# A minibinder meets a bacterial DUF86 protein

Our target was a bacterial DUF86 domain-containing protein: MVPLGIDREKIALQLERLEEYLKELEDIKERFKKGEEDKALLPAVERLLQITTEECLNIGSHLIAGLGLKRADTYKEVFVRLKDAGIISGKLGTVMEEFASFRNRLVHLYYEVSRKEIISKLEETGFLREFAQQILAYLEKNQT

We began with this 69-residue minibinder: MSEEERRRADEEFERDWEDAKERLAAYAEEDLRESGGSSEALRRARESLEAFERIFSLEYRHYRERRAQ

The site was mostly helical. On the target, P43, A44 and L48 formed a nonpolar patch beside R47, with K39 toward one end and R17, E20, Y21 and E24 toward the other. The binder laid two helices across this surface.

Every structure and outcome here was computed, and none was checked by experiment. A script chose the mutations and made each variant from the template, meaning the best design so far. Mutations were carried forward only when their variant became the template.

## The acidic edge and the rim

We started on helix 2 with R54Q and L58Y. Both original residues lay against the target's E24, and R54 formed a salt bridge with it. The variant was classed as strongly affinity-reducing in the prediction. It could not be placed reliably on the target, so there were no new contacts to read. Losing the charge pair and adding a bulky ring were both possible causes.

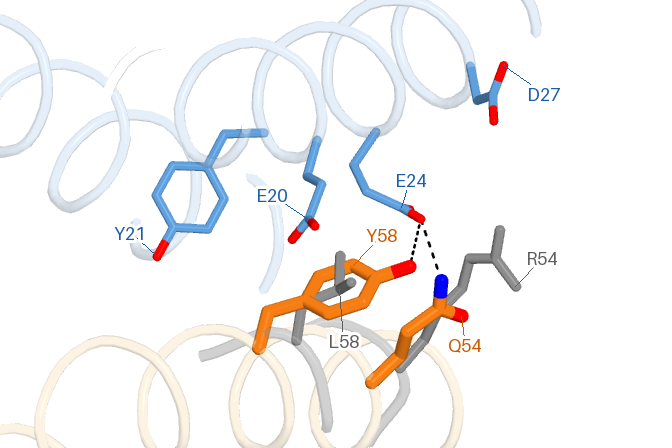
L58Y and R54Q near the target's E20, Y21, E24 and D27, with old side chains in gray, new ones in orange and target residues in blue. These views use one predicted model apiece and draw its polar contacts as dashes; the text goes by what most predictions agree on, which may be fewer bonds.

Next came D31Q and E47R. The binder's D31 had no steady partner, and its E47 only grazed the target's R31. The pair was worth a look, because it left predicted binding about where it was. Q31 now rested on the target's K39, and the new arginine paired with the target's E37. Contacts at a rim compete with water, which may be why these added so little.

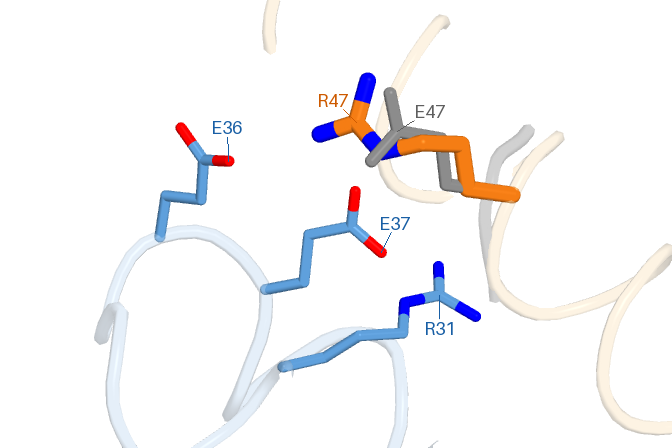
E47R beside the target's R31, E36 and E37.

## The nonpolar patch and its neighbours

Then we had F52W and H62E. F52 had covered the target's P43 and A44, while H62 had touched the target's R17 and Y21 and hydrogen-bonded to its E20 and Y21. The modelled hold on the target? Looser, with no dependable bound arrangement. A glutamate near the target's E20 could have been repelled, and tryptophan may have been too large.

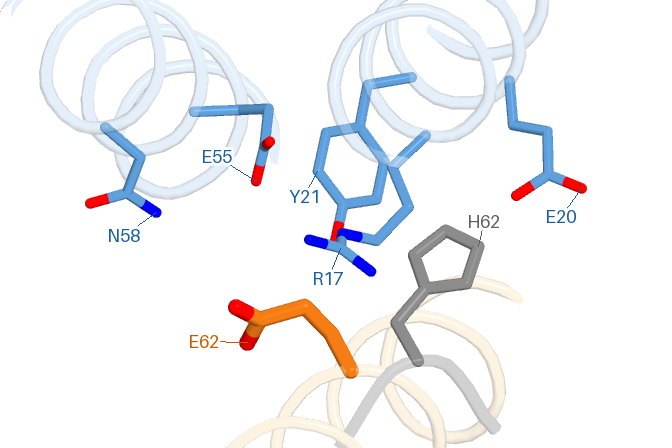
H62E among the target's R17, E20, Y21, E55 and N58.

E34D, F52M and E59P replaced residues that had, respectively, paired with the target's K39, covered its P43 and A44, and paired with its R47. The computed classification was affinity-reducing. D34 and M52 kept the old contacts, but P59 met the target's I51 instead, and the binder's D16 and W17 also lost the target's R47. Proline carries no charge and disrupts helices, and new contacts from the binder's F56 to that arginine apparently did not compensate.

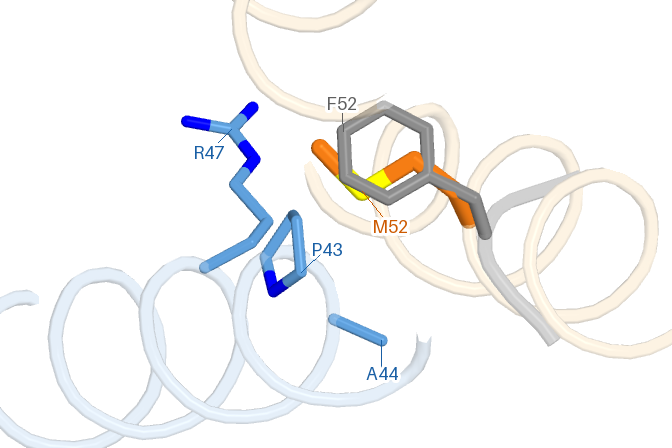
F52M facing the target's P43, A44 and R47.

Another variant combined E34S, E47H and F52Q. E34 had bridged to the target's K39, E47 had brushed its R31, and F52 had sat over its P43 and A44. This one deserved a look, because it impaired predicted binding. H47 hydrogen-bonded to the target's E37, but S34 had no lasting partner and Q52 only skimmed the patch. The lost charge pair or a polar amide over nonpolar surface could have been responsible.

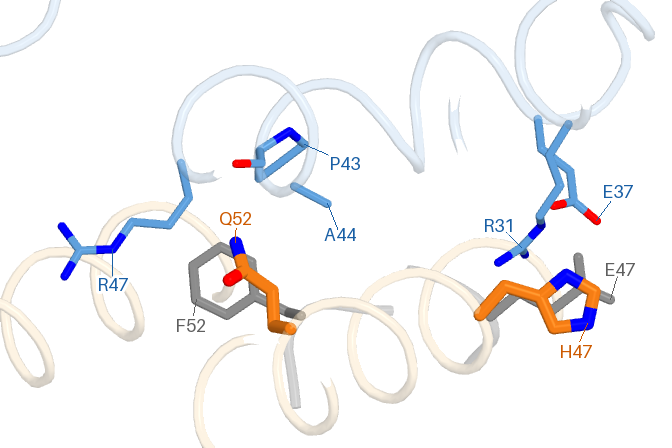
F52Q and E47H with the target's R31, E37, P43, A44 and R47.

R54M, I55E and L58Y came together on helix 2. R54 and L58 had engaged the target's E24, and I55 had nestled against its A44 and L48. The predicted hold became far looser, and no trustworthy placement emerged. Burying a carboxylate against nonpolar residues is costly, but the earlier variant at positions 54 and 58 had suffered heavily without that help, so I55E could not take all the blame.

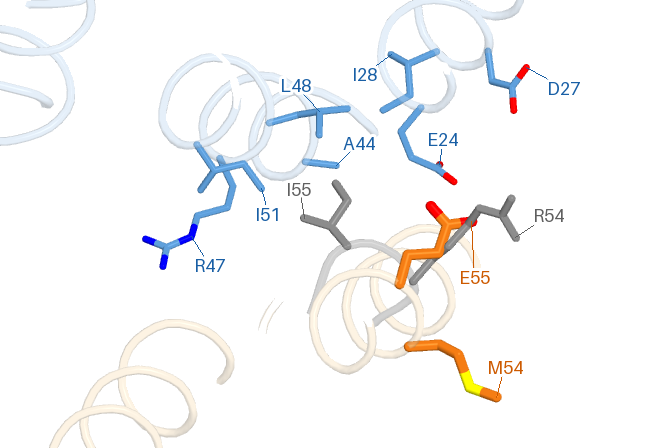
I55E and R54M laid onto the earlier design's pose, near the target's E24, D27, A44 and L48.

## The flanks of the patch

R23M and R61H each replaced an arginine. R23 had paired with the target's E46 and leaned on its Y110, and R61 had paired with its E20. The prediction classed this variant as affinity-reducing. M23 settled on the target's P43, while H61 found no consistent contact. The new packing probably fell short of replacing the salt bridges.

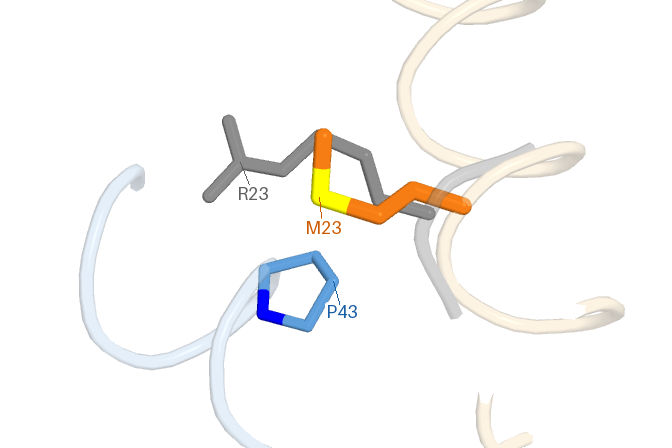
R23M beside the target's P43, with the old binder laid onto the new pose.

L24A and A51I changed both helices. L24 had rested on the target's P43, and A51 had scarcely reached its R31. The variant merited attention, because it greatly improved predicted binding, and it became the template. A24 still touched the target's P43, and the new isoleucine fitted against its I28, R31 and L41. The binder's D31 also gained hydrogen bonds to the backbone of the target's K39 and A40. Isoleucine plausibly filled a vacant space while alanine let helix 1 settle, although their shares could not be separated.

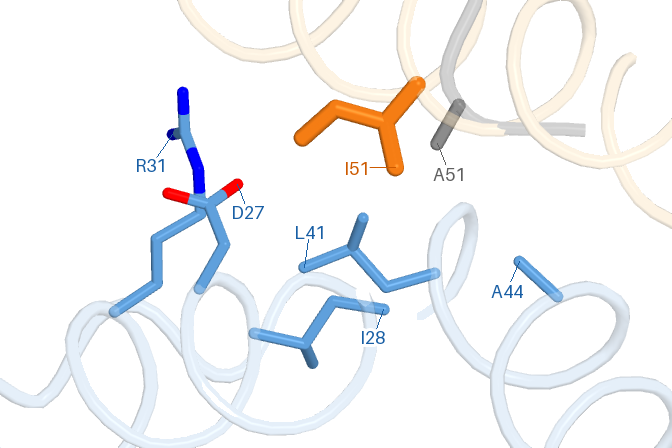
A51I among the target's D27, I28, R31, L41 and A44.

We then saw A24G and R44F. A24 had contacted the target's P43, and R44 had lain along its E36 and D38, with a salt bridge to the latter. The effect on the computed hold? Much looser. G24 hardly touched the target, F44 kept only the contact with E36, and the binder's D31 lost its bond to the target's K39 backbone. Glycine's flexibility in a helix and the missing charge were both reasonable suspects.

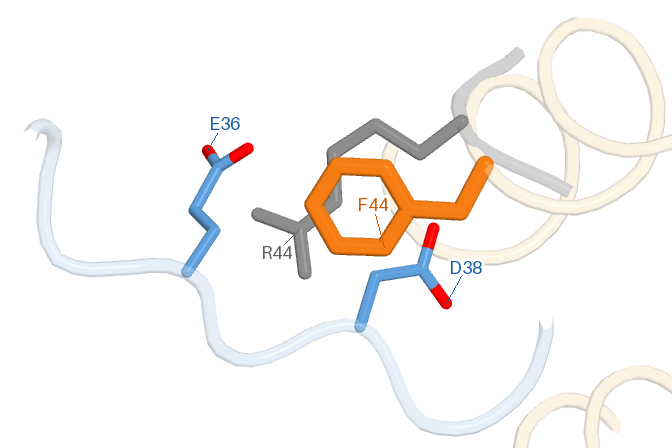
R44F next to the target's E36 and D38.

A24S and L58D followed, where alanine had met the target's P43 and leucine its E20 and Y21. The predicted classification was strongly affinity-reducing, and the binder's position was left uncertain. Both mutations made a nonpolar contact polar, and the aspartate may also have been repelled by the target's E20 and E24.

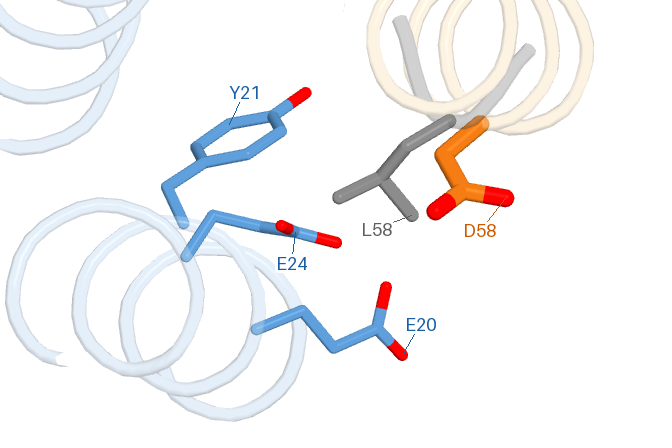
L58D opposite the target's E20, Y21 and E24.

## From the target's D38 to its R47

Now consider D31E, F52V and E59D. D31 had bonded to the backbone of the target's K39 and A40, close to its like-charged D38. F52 had covered the target's P43 and A44, and E59 had engaged its R47 and I51. The trio was worth examining, because it improved modelled binding, and all three mutations entered the template. E31 made no steady contact, V52 touched only lightly, and D59 kept its predecessor's partners. Relief of repulsion from the target's D38 may have helped, as may a new hydrogen bond to it from the binder's S48, but the contacts gave no clear explanation.

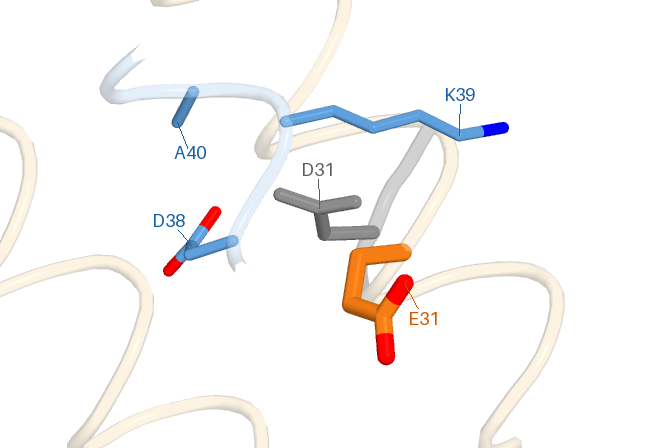
D31E alongside the target's D38, K39 and A40.

I51A, V52F and D59E restored three starting residues. The isoleucine had fitted against the target's I28, R31 and L41, the valine had brushed its A40, L41 and A44, and the aspartate had engaged its R47 and I51. The expected hold was far looser. F52 regained the target's P43 and A44, and E59 kept the salt bridge, but A51 merely grazed the target's L41. That pointed toward the lost isoleucine packing, without isolating it.

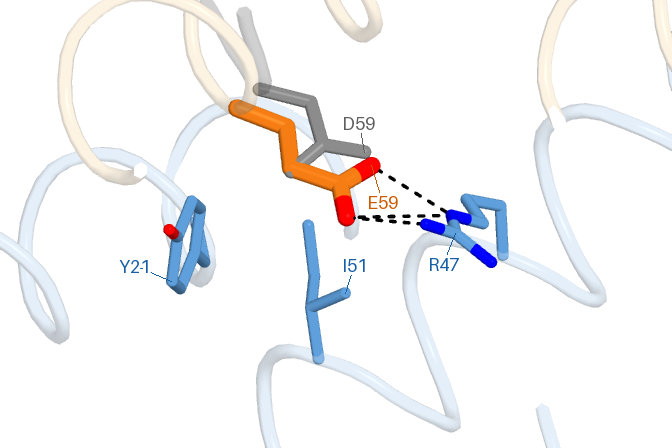
D59E with the target's Y21, R47 and I51.

On helix 1 came A24L and Y27N. A24 had lightly touched the target's A40 and P43, and Y27 had spread across its K39, A40 and P43. This variant fell in the strongly affinity-reducing class, as computed. L24 met the target's A40, while N27 contacted its K39 and A40 and bonded to the K39 backbone. Neither reached the target's P43, so losing the aromatic cover over that proline may have mattered.

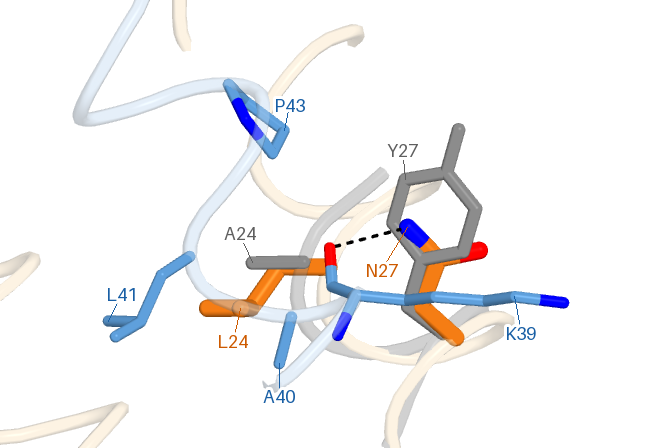
Y27N and A24L near the target's K39, A40, L41 and P43.

Then came A20I and I55V. A20 had only just reached the target's P43, and I55 had lain against its E24 and L48. These earned a look, because they improved predicted binding, and both joined the template. I20 pressed against the target's P43 and R47, and V55 retained its contact with L48. The binder's D16 paired with the target's R47, and its E31 bonded to the target's K39 backbone. The larger side chain at position 20 probably extended the nonpolar contact, though the smaller valine may also have eased the fit.

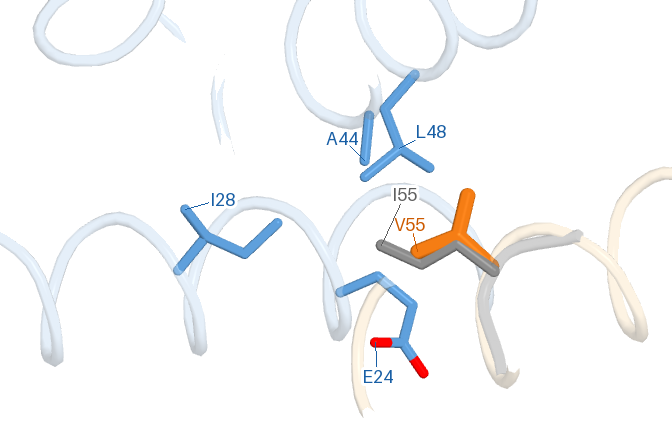
I55V amid the target's E24, I28, A44 and L48.

## The two ends of the site

A28S and E65K altered residues that had barely reached the target's A40 and R17, respectively. The modelled hold was neither appreciably tighter nor looser, so the template stayed. S28 still brushed the target's A40, K65 had no regular partner, and the binder's E31 lost its backbone bond. These marginal contacts seemed to carry little weight.

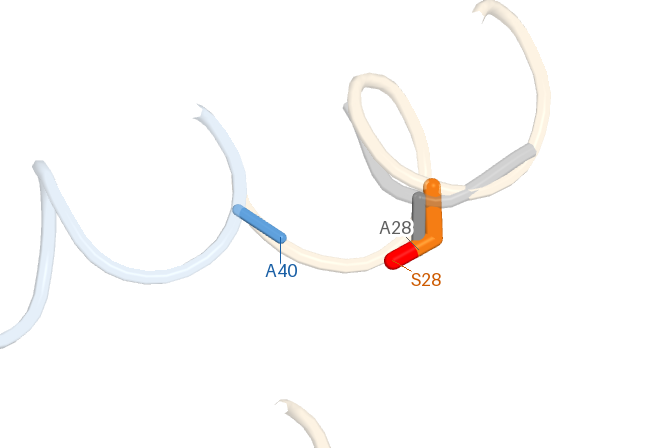
A28S beside the target's A40.

S48H, D59M and H62R spanned helix 2. S48 had touched the target's L41, D59 its R47 and I51, and H62 its R17, E20 and Y21. The predicted verdict was strongly affinity-reducing. H48 hydrogen-bonded to the target's D38, M59 touched its R47 without a salt bridge, and R62 turned toward its I51, E54 and E55. The new partners apparently could not make up for the lost charge pair and histidine contacts.

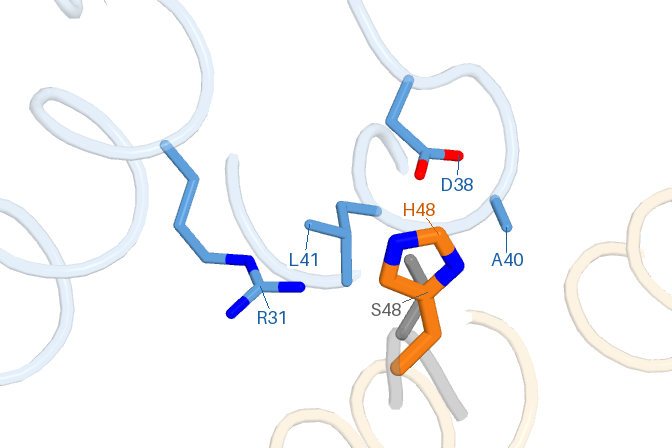
S48H near the target's R31, D38, A40 and L41.

H62K and E65I sat near the end of that helix. H62 had rested on the target's R17 and Y21 and hydrogen-bonded to its E20, while E65 had grazed its R17. The pair was worth a look, because it impaired computed binding. K62 moved to the target's I51 and E54, and I65 lay against its R17. Like arginine before it, lysine left the histidine's niche, which suggested that a compact, hydrogen-bonding ring suited that spot.

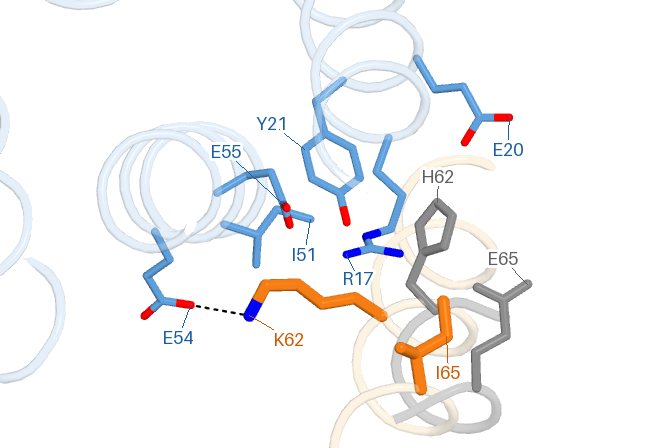
H62K and E65I with the target's R17, E20, Y21, I51, E54 and E55.

## The whole interface

The best design carried A20I, L24A, D31E, A51I, F52V, I55V and E59D. It had a confidently modelled interface and far better predicted binding than the starting design.

Its sequence was: MSEEERRRADEEFERDWEDIKERAAAYAEEELRESGGSSEALRRARESLEIVERVFSLDYRHYRERRAQ

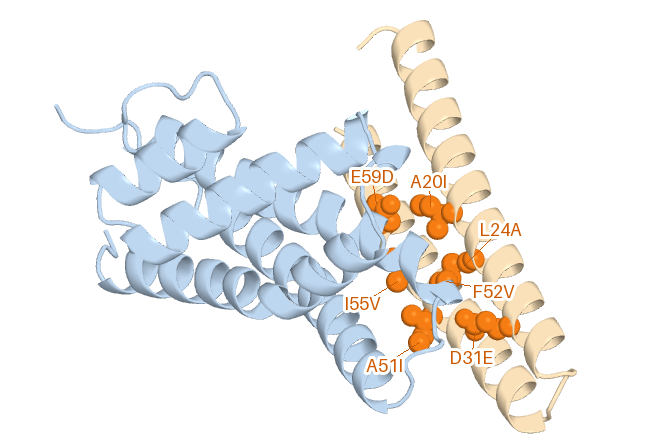
The final complex, with the target in pale blue, the binder in pale orange and side chains that differ from the start as orange spheres.

So what did this target want? Because mutations always came in groups, the preferences at single positions remained inferences. The predictions favored a well-fitted nonpolar centre, with the binder's I51 against the target's I28, R31 and L41, its I20 over the target's P43 and R47, and its aromatic Y27 across the target's K39, A40 and P43. Smaller side chains accompanied these: alanine at binder position 24 and valines at 52 and 55.

Around that centre, the predictions favored complementary charge. The binder's acidic D16 and D59 flanked the target's R47, and its R23, R54 and R61 answered the target's E46, E24 and E20. At the end near the target's Y21, they favored keeping leucine at binder position 58 and histidine at 62.

The changes to avoid, on these predictions, were acids at binder positions 55, 58 or 62, long basic side chains at 62, glycine or proline within the contacting helices, and uncharged replacements for the salt-bridging arginines.